Student: The target is the hydrogenase maturation factor HypA from a Clostridiales bacterium: MHEASLANRFVQATLEEAAACGAGRVRAAGARIGELHGVIDRHLAGFYEAMTRGTIAEGARLVIERVAATSVCPECGSLVRGRPHFRRCPECGRAGLETVTGLEMELAWIEVE

The starting antibody Fv is: VH: QVQLQQSGPGLVKPSGTLSLTCAVSGASSIRGYFWSWVRQSPGRGLEWIGGIVYTGFTLYSPSLKSRVTMSVDQPKNQFSLHLTSVTAADTAVYYCARNDLGLDYWGQGTLVTVSS VL: DIQLTQSPSSLSVSVGDRVTITCRASQAIGYSLAWYQQKPGKAPKLLLYAASILQSGVPSRFSGSGSGTDFTLTISSLQPEDFATYYCQHLDMFGFFGGGTKVEIK

Every structure and outcome here is a computed prediction, and none comes from a measurement.

With each chain numbered sequentially, what comes of the first step, heavy p.Arg31Gly and p.Asn99Asp with light p.Ser32Ala and p.Met93Phe?

Tutor: It ranks far worse than the start, which remains the incumbent. Originally, heavy Arg31 hydrogen-bonds to target Asn8 and Gln12, heavy Asn99 to target Met1 and Ser5, and light Ser32 to the backbone of target Gly38. Disturbing these bonds may be costly, but the variant cannot be placed reliably enough to tell.

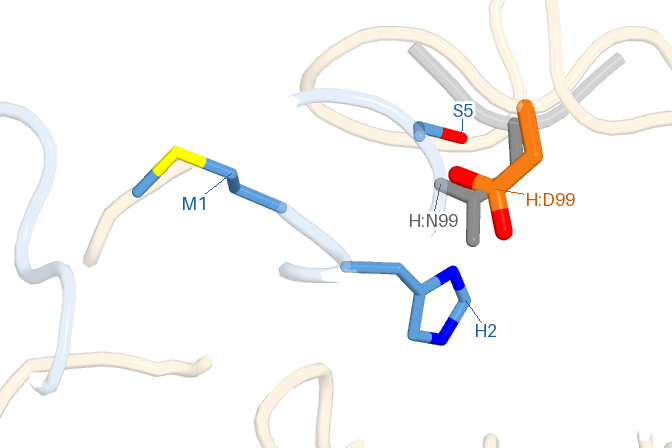
Heavy p.Asn99Asp beside target Met1, His2 and Ser5, with the old side chain gray, the new one orange and target residues blue. In every panel, a dashed line is a polar contact in that particular model; the text follows the consensus of the predictions, so the two can differ.

Student: What about heavy p.Tyr33Ile and p.Phe34Leu with light p.Tyr31Pro?

Tutor: A much weaker binder is expected, with no dependable pose. In the incumbent, heavy Phe34 rests against target Met1, Ala4 and Ser5, and light Tyr31 against target Arg83. Leucine and proline may be unable to cover what those flat rings cover.

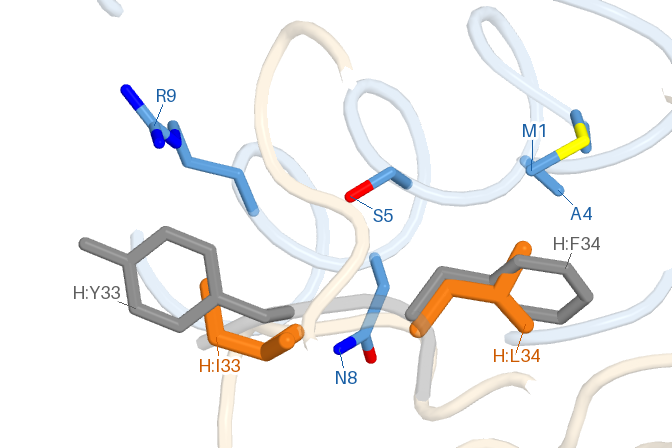
Heavy p.Phe34Leu and p.Tyr33Ile with target Met1, Ala4, Ser5, Asn8 and Arg9.

Student: And heavy p.Gly32Leu and p.Asp100Asn with light p.Asp92Phe?

Tutor: This ranks better and becomes the incumbent. Light Asp92 hydrogen-bonds to target Met1 and His43 but sits near the like charge of target Glu3. Phenylalanine removes that charge and lies against target Ile40 and His43, while neighbouring light Met93 gains contact with target His43 and Phe47. Heavy Leu32 trades a backbone bond to target Arg9 for packing against target Gln12, and heavy Asn100 holds that arginine by a hydrogen bond instead of a salt bridge. Less repulsion and more nonpolar contact plausibly help, though no replacement is tested alone.

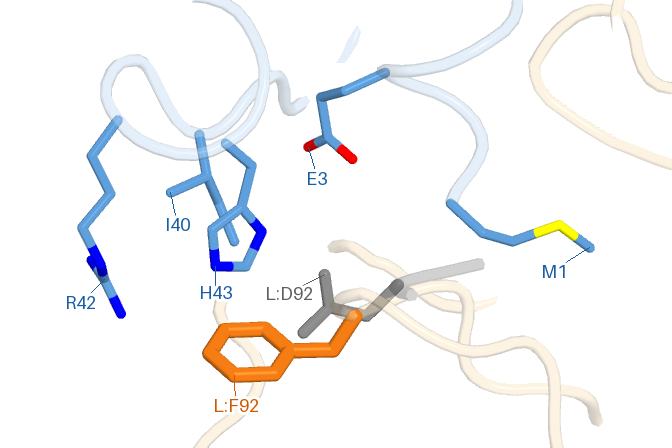
Light p.Asp92Phe with target Met1, Glu3, Ile40, Arg42 and His43.

Student: From there, how do heavy p.Phe34Ile, p.Thr55Trp, p.Phe57Ala and p.Leu101Ile fare?

Tutor: They rank far worse, leaving the binding geometry uncertain. The incumbent's heavy Phe57 covers a hydrophobic patch of target Phe47, Ala50 and Met51, which alanine is probably too short to span. Heavy Phe34 also loses its ring, so the blame may be shared.

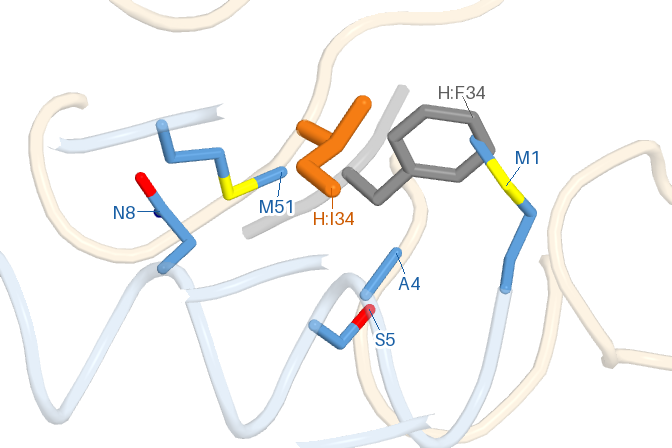
Heavy p.Phe34Ile with target Met1, Ala4, Ser5, Asn8 and Met51.

Student: What follows from heavy p.Phe57Pro with light p.Ser32Asp, p.Gln89Leu and p.Gly95Asn?

Tutor: The prediction is a far weaker binder. Without a trustworthy pose, I can only infer why: proline removes the ring from that same patch, and aspartate brings negative charge to where light Ser32 grazes target Glu3.

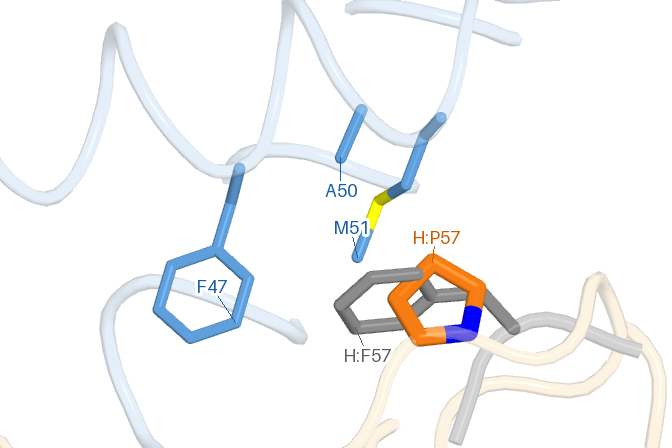
Heavy p.Phe57Pro with target Phe47, Ala50 and Met51.

Student: The next step is heavy p.Leu32Gly, p.Tyr33Asp, p.Thr55Asn and p.Asn99Phe. Where does it land?

Tutor: It ranks about level with the incumbent and is not adopted. Heavy Phe99 presses against target Met1, His2 and Ser5, without asparagine's backbone bond to that serine, and heavy Leu59 gains contact with target Met1. Meanwhile, target Gln12 loses its contacts with heavy Leu32 and Tyr54, and the new heavy Asp33 and Asn55 only skim the surface. Gains and losses may cancel.

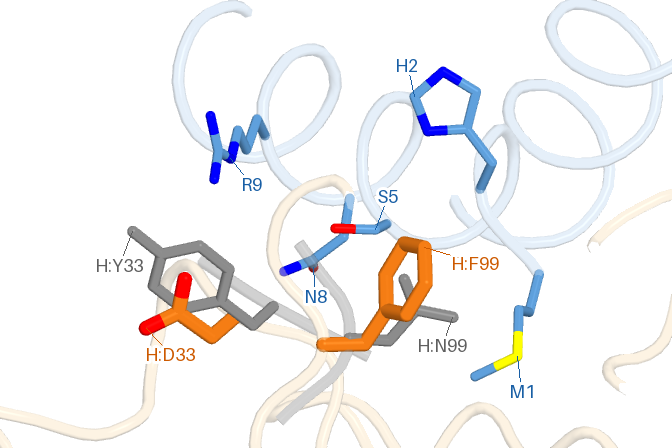
Heavy p.Asn99Phe and p.Tyr33Asp with target Met1, His2, Ser5, Asn8 and Arg9.

Student: How about heavy p.Leu32Arg, p.Val53Ile and p.Leu101His with light p.Gly95Gln?

Tutor: That combination ranks much worse, and its placement is unresolved. The incumbent's heavy Leu101 nestles against target His37 and Met105, where a rigid histidine might fit poorly. Arginine at heavy 32 could also be repelled by nearby target Arg9.

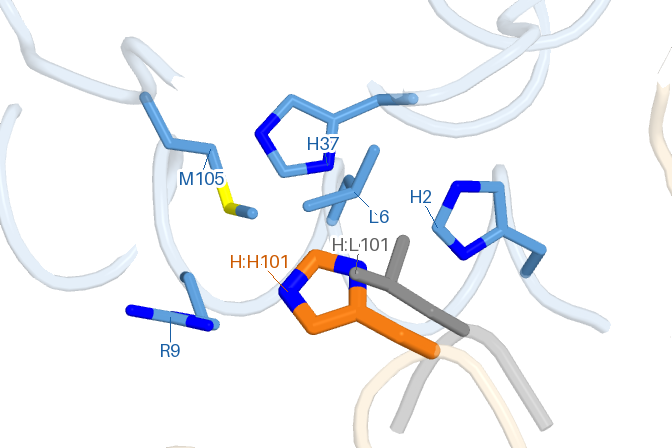
Heavy p.Leu101His with target His2, Leu6, Arg9, His37 and Met105.

Student: And heavy p.Leu59Asn and p.Asn99Asp with light p.Gly95Leu?

Tutor: Binding is expected to be far weaker, and no reliable complex emerges. Heavy Leu59 normally leans on target Phe47, and heavy Asn99 on target Met1. Putting a polar amide and a charge against these nonpolar side chains could carry a penalty for shedding water.

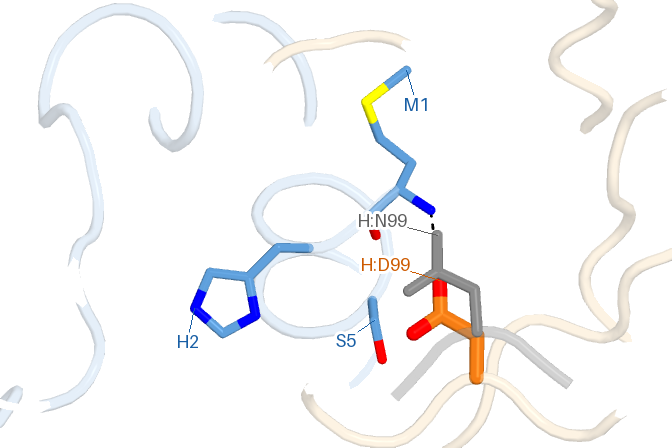
Heavy p.Asn99Asp with target Met1, His2 and Ser5.

Student: What happens with heavy p.Leu32Gly and p.Asn99Asp plus light p.Ser32Ala and p.Phe92Asp?

Tutor: The design ranks far worse. It gives up the side chains that cover target Gln12, Ile40 and His43, and may put an acid back beside target Glu3. Its own contacts are too uncertain to read.

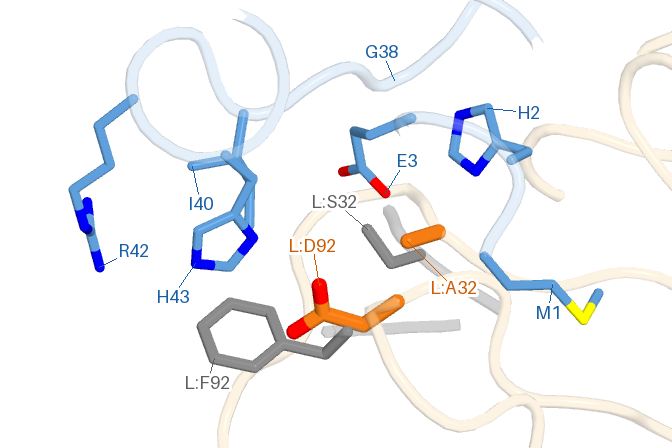
Light p.Phe92Asp and p.Ser32Ala with target Met1, Glu3, Gly38, Ile40 and His43.

Student: Suppose heavy p.Leu32Gly and p.Asn99Asp and light p.Phe92Asp come with light p.Ile53Leu instead?

Tutor: This also ranks far worse, but here the contacts can be read. Light Asp92 recovers its hydrogen bonds to target Met1 and His43, along with its closeness to the negative target Glu3. Heavy Asp99 keeps the backbone bond to target Ser5 but loses packing against target Met1, and heavy Gly32 merely brushes target Gln12. Light Leu53 gains contact with target Leu36, apparently too little to compensate.

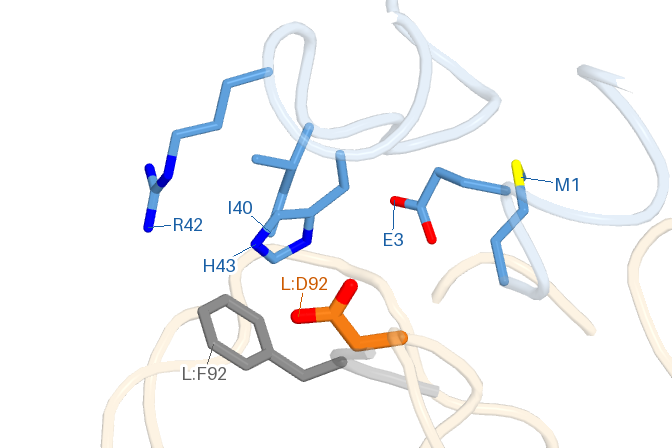
Light p.Phe92Asp with target Met1, Glu3, Ile40, Arg42 and His43.

Student: What do heavy p.Phe57Leu and p.Asn100Asp with light p.Gly95Ile give?

Tutor: A predicted much weaker binder, with no settled pose. Aspartate at heavy 100 pairs with target Arg9 in the starting design, so I suspect the other replacements more. Leucine offers target Phe47 no aromatic face, and isoleucine adds bulk where light Gly95 lies near target Met1.

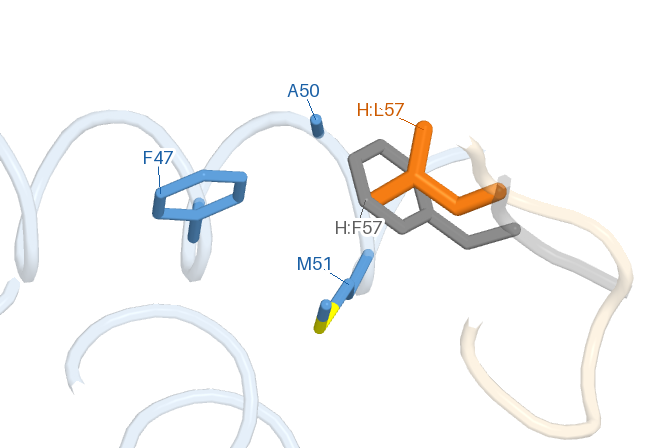
Heavy p.Phe57Leu with target Phe47, Ala50 and Met51.

Student: Then heavy p.Val53Thr with light p.Tyr49Leu, p.Ile53Leu and p.Met93Lys?

Tutor: Against the incumbent, it ranks far worse. Light Met93 shares a backbone hydrogen bond with target Met1 and lies along target His43 and Phe47, surroundings that may disfavor lysine's charge. Heavy Val53, which abuts target Asn8, turns polar too. The variant's position is doubtful, so either explanation is tentative.

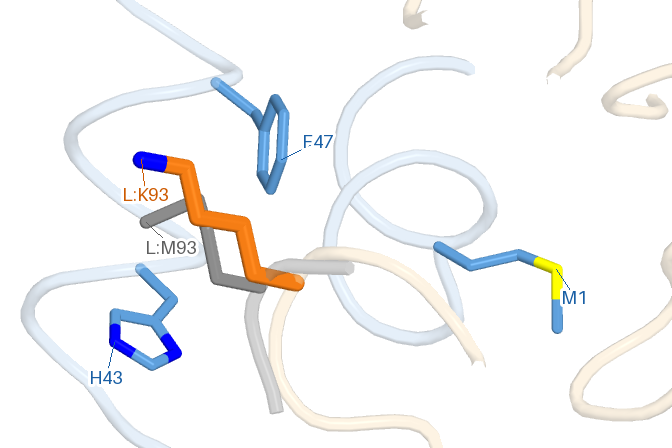
Light p.Met93Lys with target Met1, His43 and Phe47.

Student: How does the step with heavy p.Phe34Ile and p.Phe57Lys and light p.Leu91Tyr turn out?

Tutor: It is expected to bind far more weakly, and it finds no convincing arrangement. Both heavy-chain rings disappear, one giving way to a charge at the hydrophobic patch. Tyrosine may also be too large where light Leu91 meets target Met1 and His2.

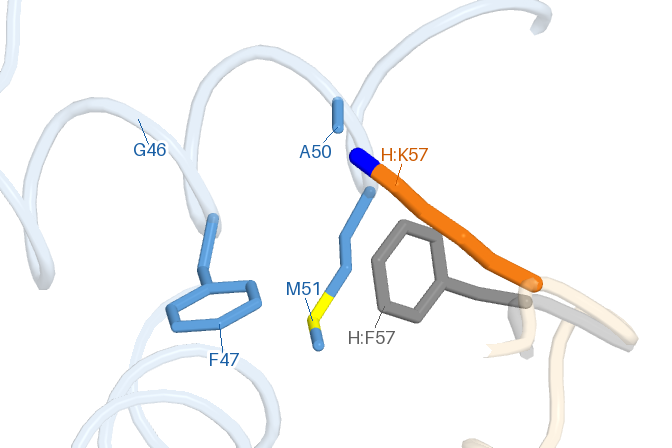
Heavy p.Phe57Lys, with the variant laid onto the earlier design's pose, beside target Gly46, Phe47, Ala50 and Met51.

Student: And heavy p.Val53Leu and p.Leu59Phe with light p.Leu91Ile?

Tutor: These rank much worse, although all stay hydrophobic. The original side chains fit against target Asn8, Phe47, Met1 and His2, so size and branching may matter there. With no secure pose, the contacts do not explain the drop.

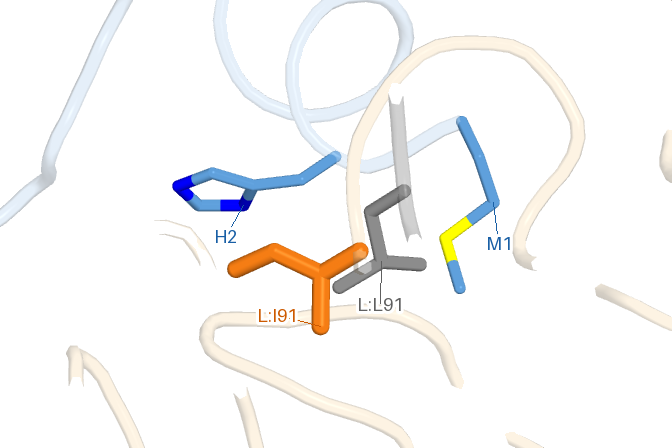
Light p.Leu91Ile with target Met1 and His2.

Student: What of heavy p.Ser36Leu with light p.Tyr31Trp and p.Ile53Phe?

Tutor: The result ranks far worse, even though each new side chain finds a partner. Heavy Leu36 reaches target Met1, light Trp31 covers target Gly38 as well as Arg83, and light Phe53 meets target Leu36 and Leu103. Elsewhere, packing is lost between heavy Leu32 and target Gln12, heavy Leu101 and target Met105, and light Ala50 and target His37. The added bulk may shift the wider fit.

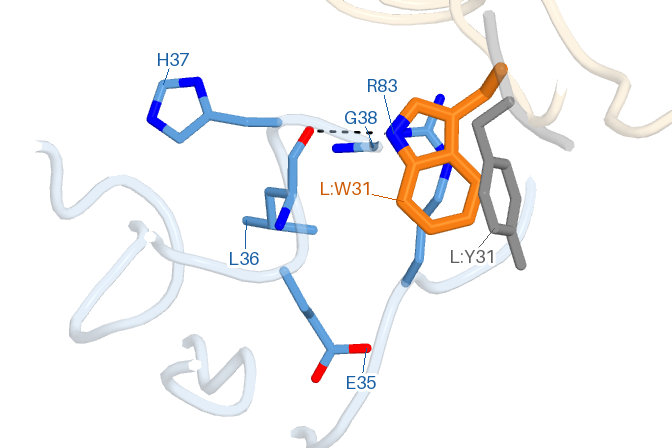
Light p.Tyr31Trp with target Glu35, Leu36, His37, Gly38 and Arg83.

Student: Where do heavy p.Phe57Leu and p.Leu59Val with light p.Leu91Thr and p.Met93Asn lead?

Tutor: To far weaker predicted binding and an undetermined pose. Heavy Phe57, heavy Leu59 and light Met93 all gather around target Phe47, while light Leu91 holds target Met1. Smaller or more polar replacements probably loosen both clusters.

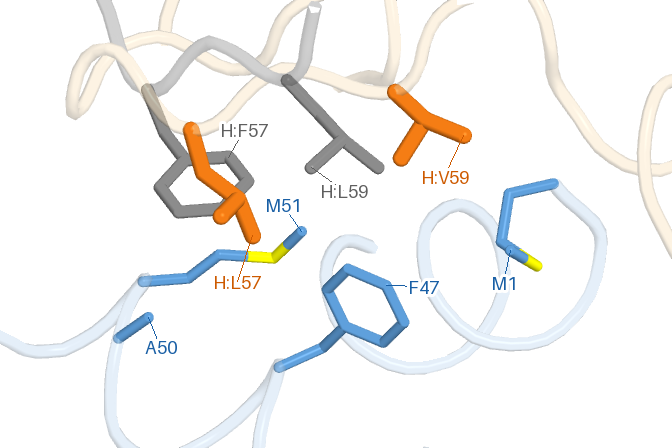
Heavy p.Phe57Leu and p.Leu59Val with target Met1, Phe47, Ala50 and Met51.

Student: What about heavy p.Arg31His, p.Phe34His and p.Leu101Asn?

Tutor: That step ranks far worse and cannot be positioned with confidence. Histidine keeps a ring at heavy 34, but perhaps too polar a one for target Met1 and Ala4. Asparagine may likewise fail to replace heavy Leu101 against target His37 and Met105.

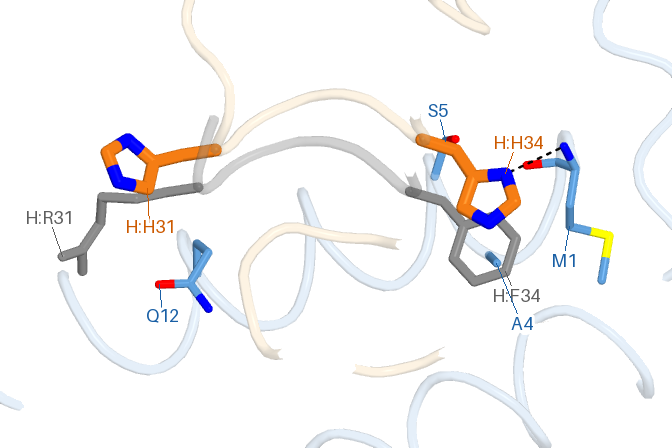
Heavy p.Phe34His and p.Arg31His with target Met1, Ala4, Ser5 and Gln12.

Student: And heavy p.Tyr54Glu, p.Asn100Tyr and p.Leu101Gln with light p.Met93Trp?

Tutor: This is expected to be a stronger binder, and it takes over as incumbent. Light Trp93 keeps the backbone bond to target Met1 and spreads across target Gly46 as well as His43 and Phe47; glycine's lack of a side chain may leave room for the broad ring. Heavy Tyr100 exchanges a hydrogen bond to target Arg9 for packing against target Arg9 and Met105. Heavy Gln101 gives up leucine's packing and hydrogen-bonds to target His37, so these neighbours seem to divide leucine's former job.

Heavy Glu54 bonds to target Asn8, whereas tyrosine engages target Gln12, and heavy Arg31 leaves target Asn8 for a salt bridge with target Glu16. The credit belongs to the replacements as a set.

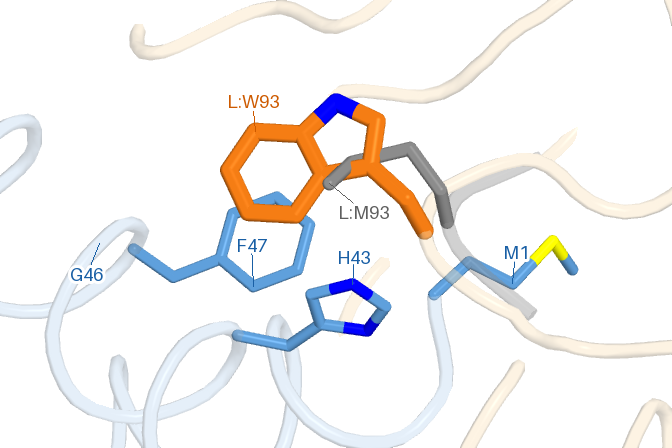
Light p.Met93Trp with target Met1, His43, Gly46 and Phe47.

Student: Which design is best overall?

Tutor: That last one, which ranks far better than the start and has a confidently predicted interface. It carries heavy p.Gly32Leu, p.Tyr54Glu, p.Asp100Tyr and p.Leu101Gln with light p.Asp92Phe and p.Met93Trp: VH: QVQLQQSGPGLVKPSGTLSLTCAVSGASSIRLYFWSWVRQSPGRGLEWIGGIVETGFTLYSPSLKSRVTMSVDQPKNQFSLHLTSVTAADTAVYYCARNYQGLDYWGQGTLVTVSS VL: DIQLTQSPSSLSVSVGDRVTITCRASQAIGYSLAWYQQKPGKAPKLLLYAASILQSGVPSRFSGSGSGTDFTLTISSLQPEDFATYYCQHLFWFGFFGGGTKVEIK

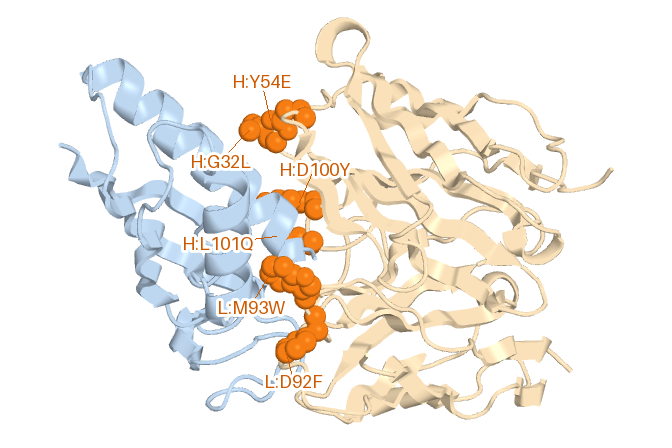
The whole final complex, with the target pale blue, the binder pale orange and side chains that differ from the start as orange spheres.

Student: So what does this target want from a binder?

Tutor: The predictions favor a snug enclosure for target Met1, built from heavy Trp48, Asn99 and Leu103 and light Leu91, with backbone bonds from light 91 and 93. They favor aromatic and nonpolar cover over target Ile40, His43, Phe47, Ala50 and Met51, supplied by light Phe92 and Trp93 and heavy Phe57 and Leu59.

Along the target's first helix, they favor packing from heavy Leu32, Phe34, Val53 and Tyr100, with polar partners alongside: heavy Glu54 for target Asn8 and heavy Arg31 for target Glu16. Elsewhere, heavy Gln101 offers an amide to target His37, and light Tyr31 a ring to target Arg83.

They disfavor combinations that replace heavy Phe34, Val53, Phe57 or Leu59 or light Leu91, enlarge light Gly95, or put aspartate at heavy 99 or light 92. Since those replacements always come with others, each is a reason for caution rather than an established cause.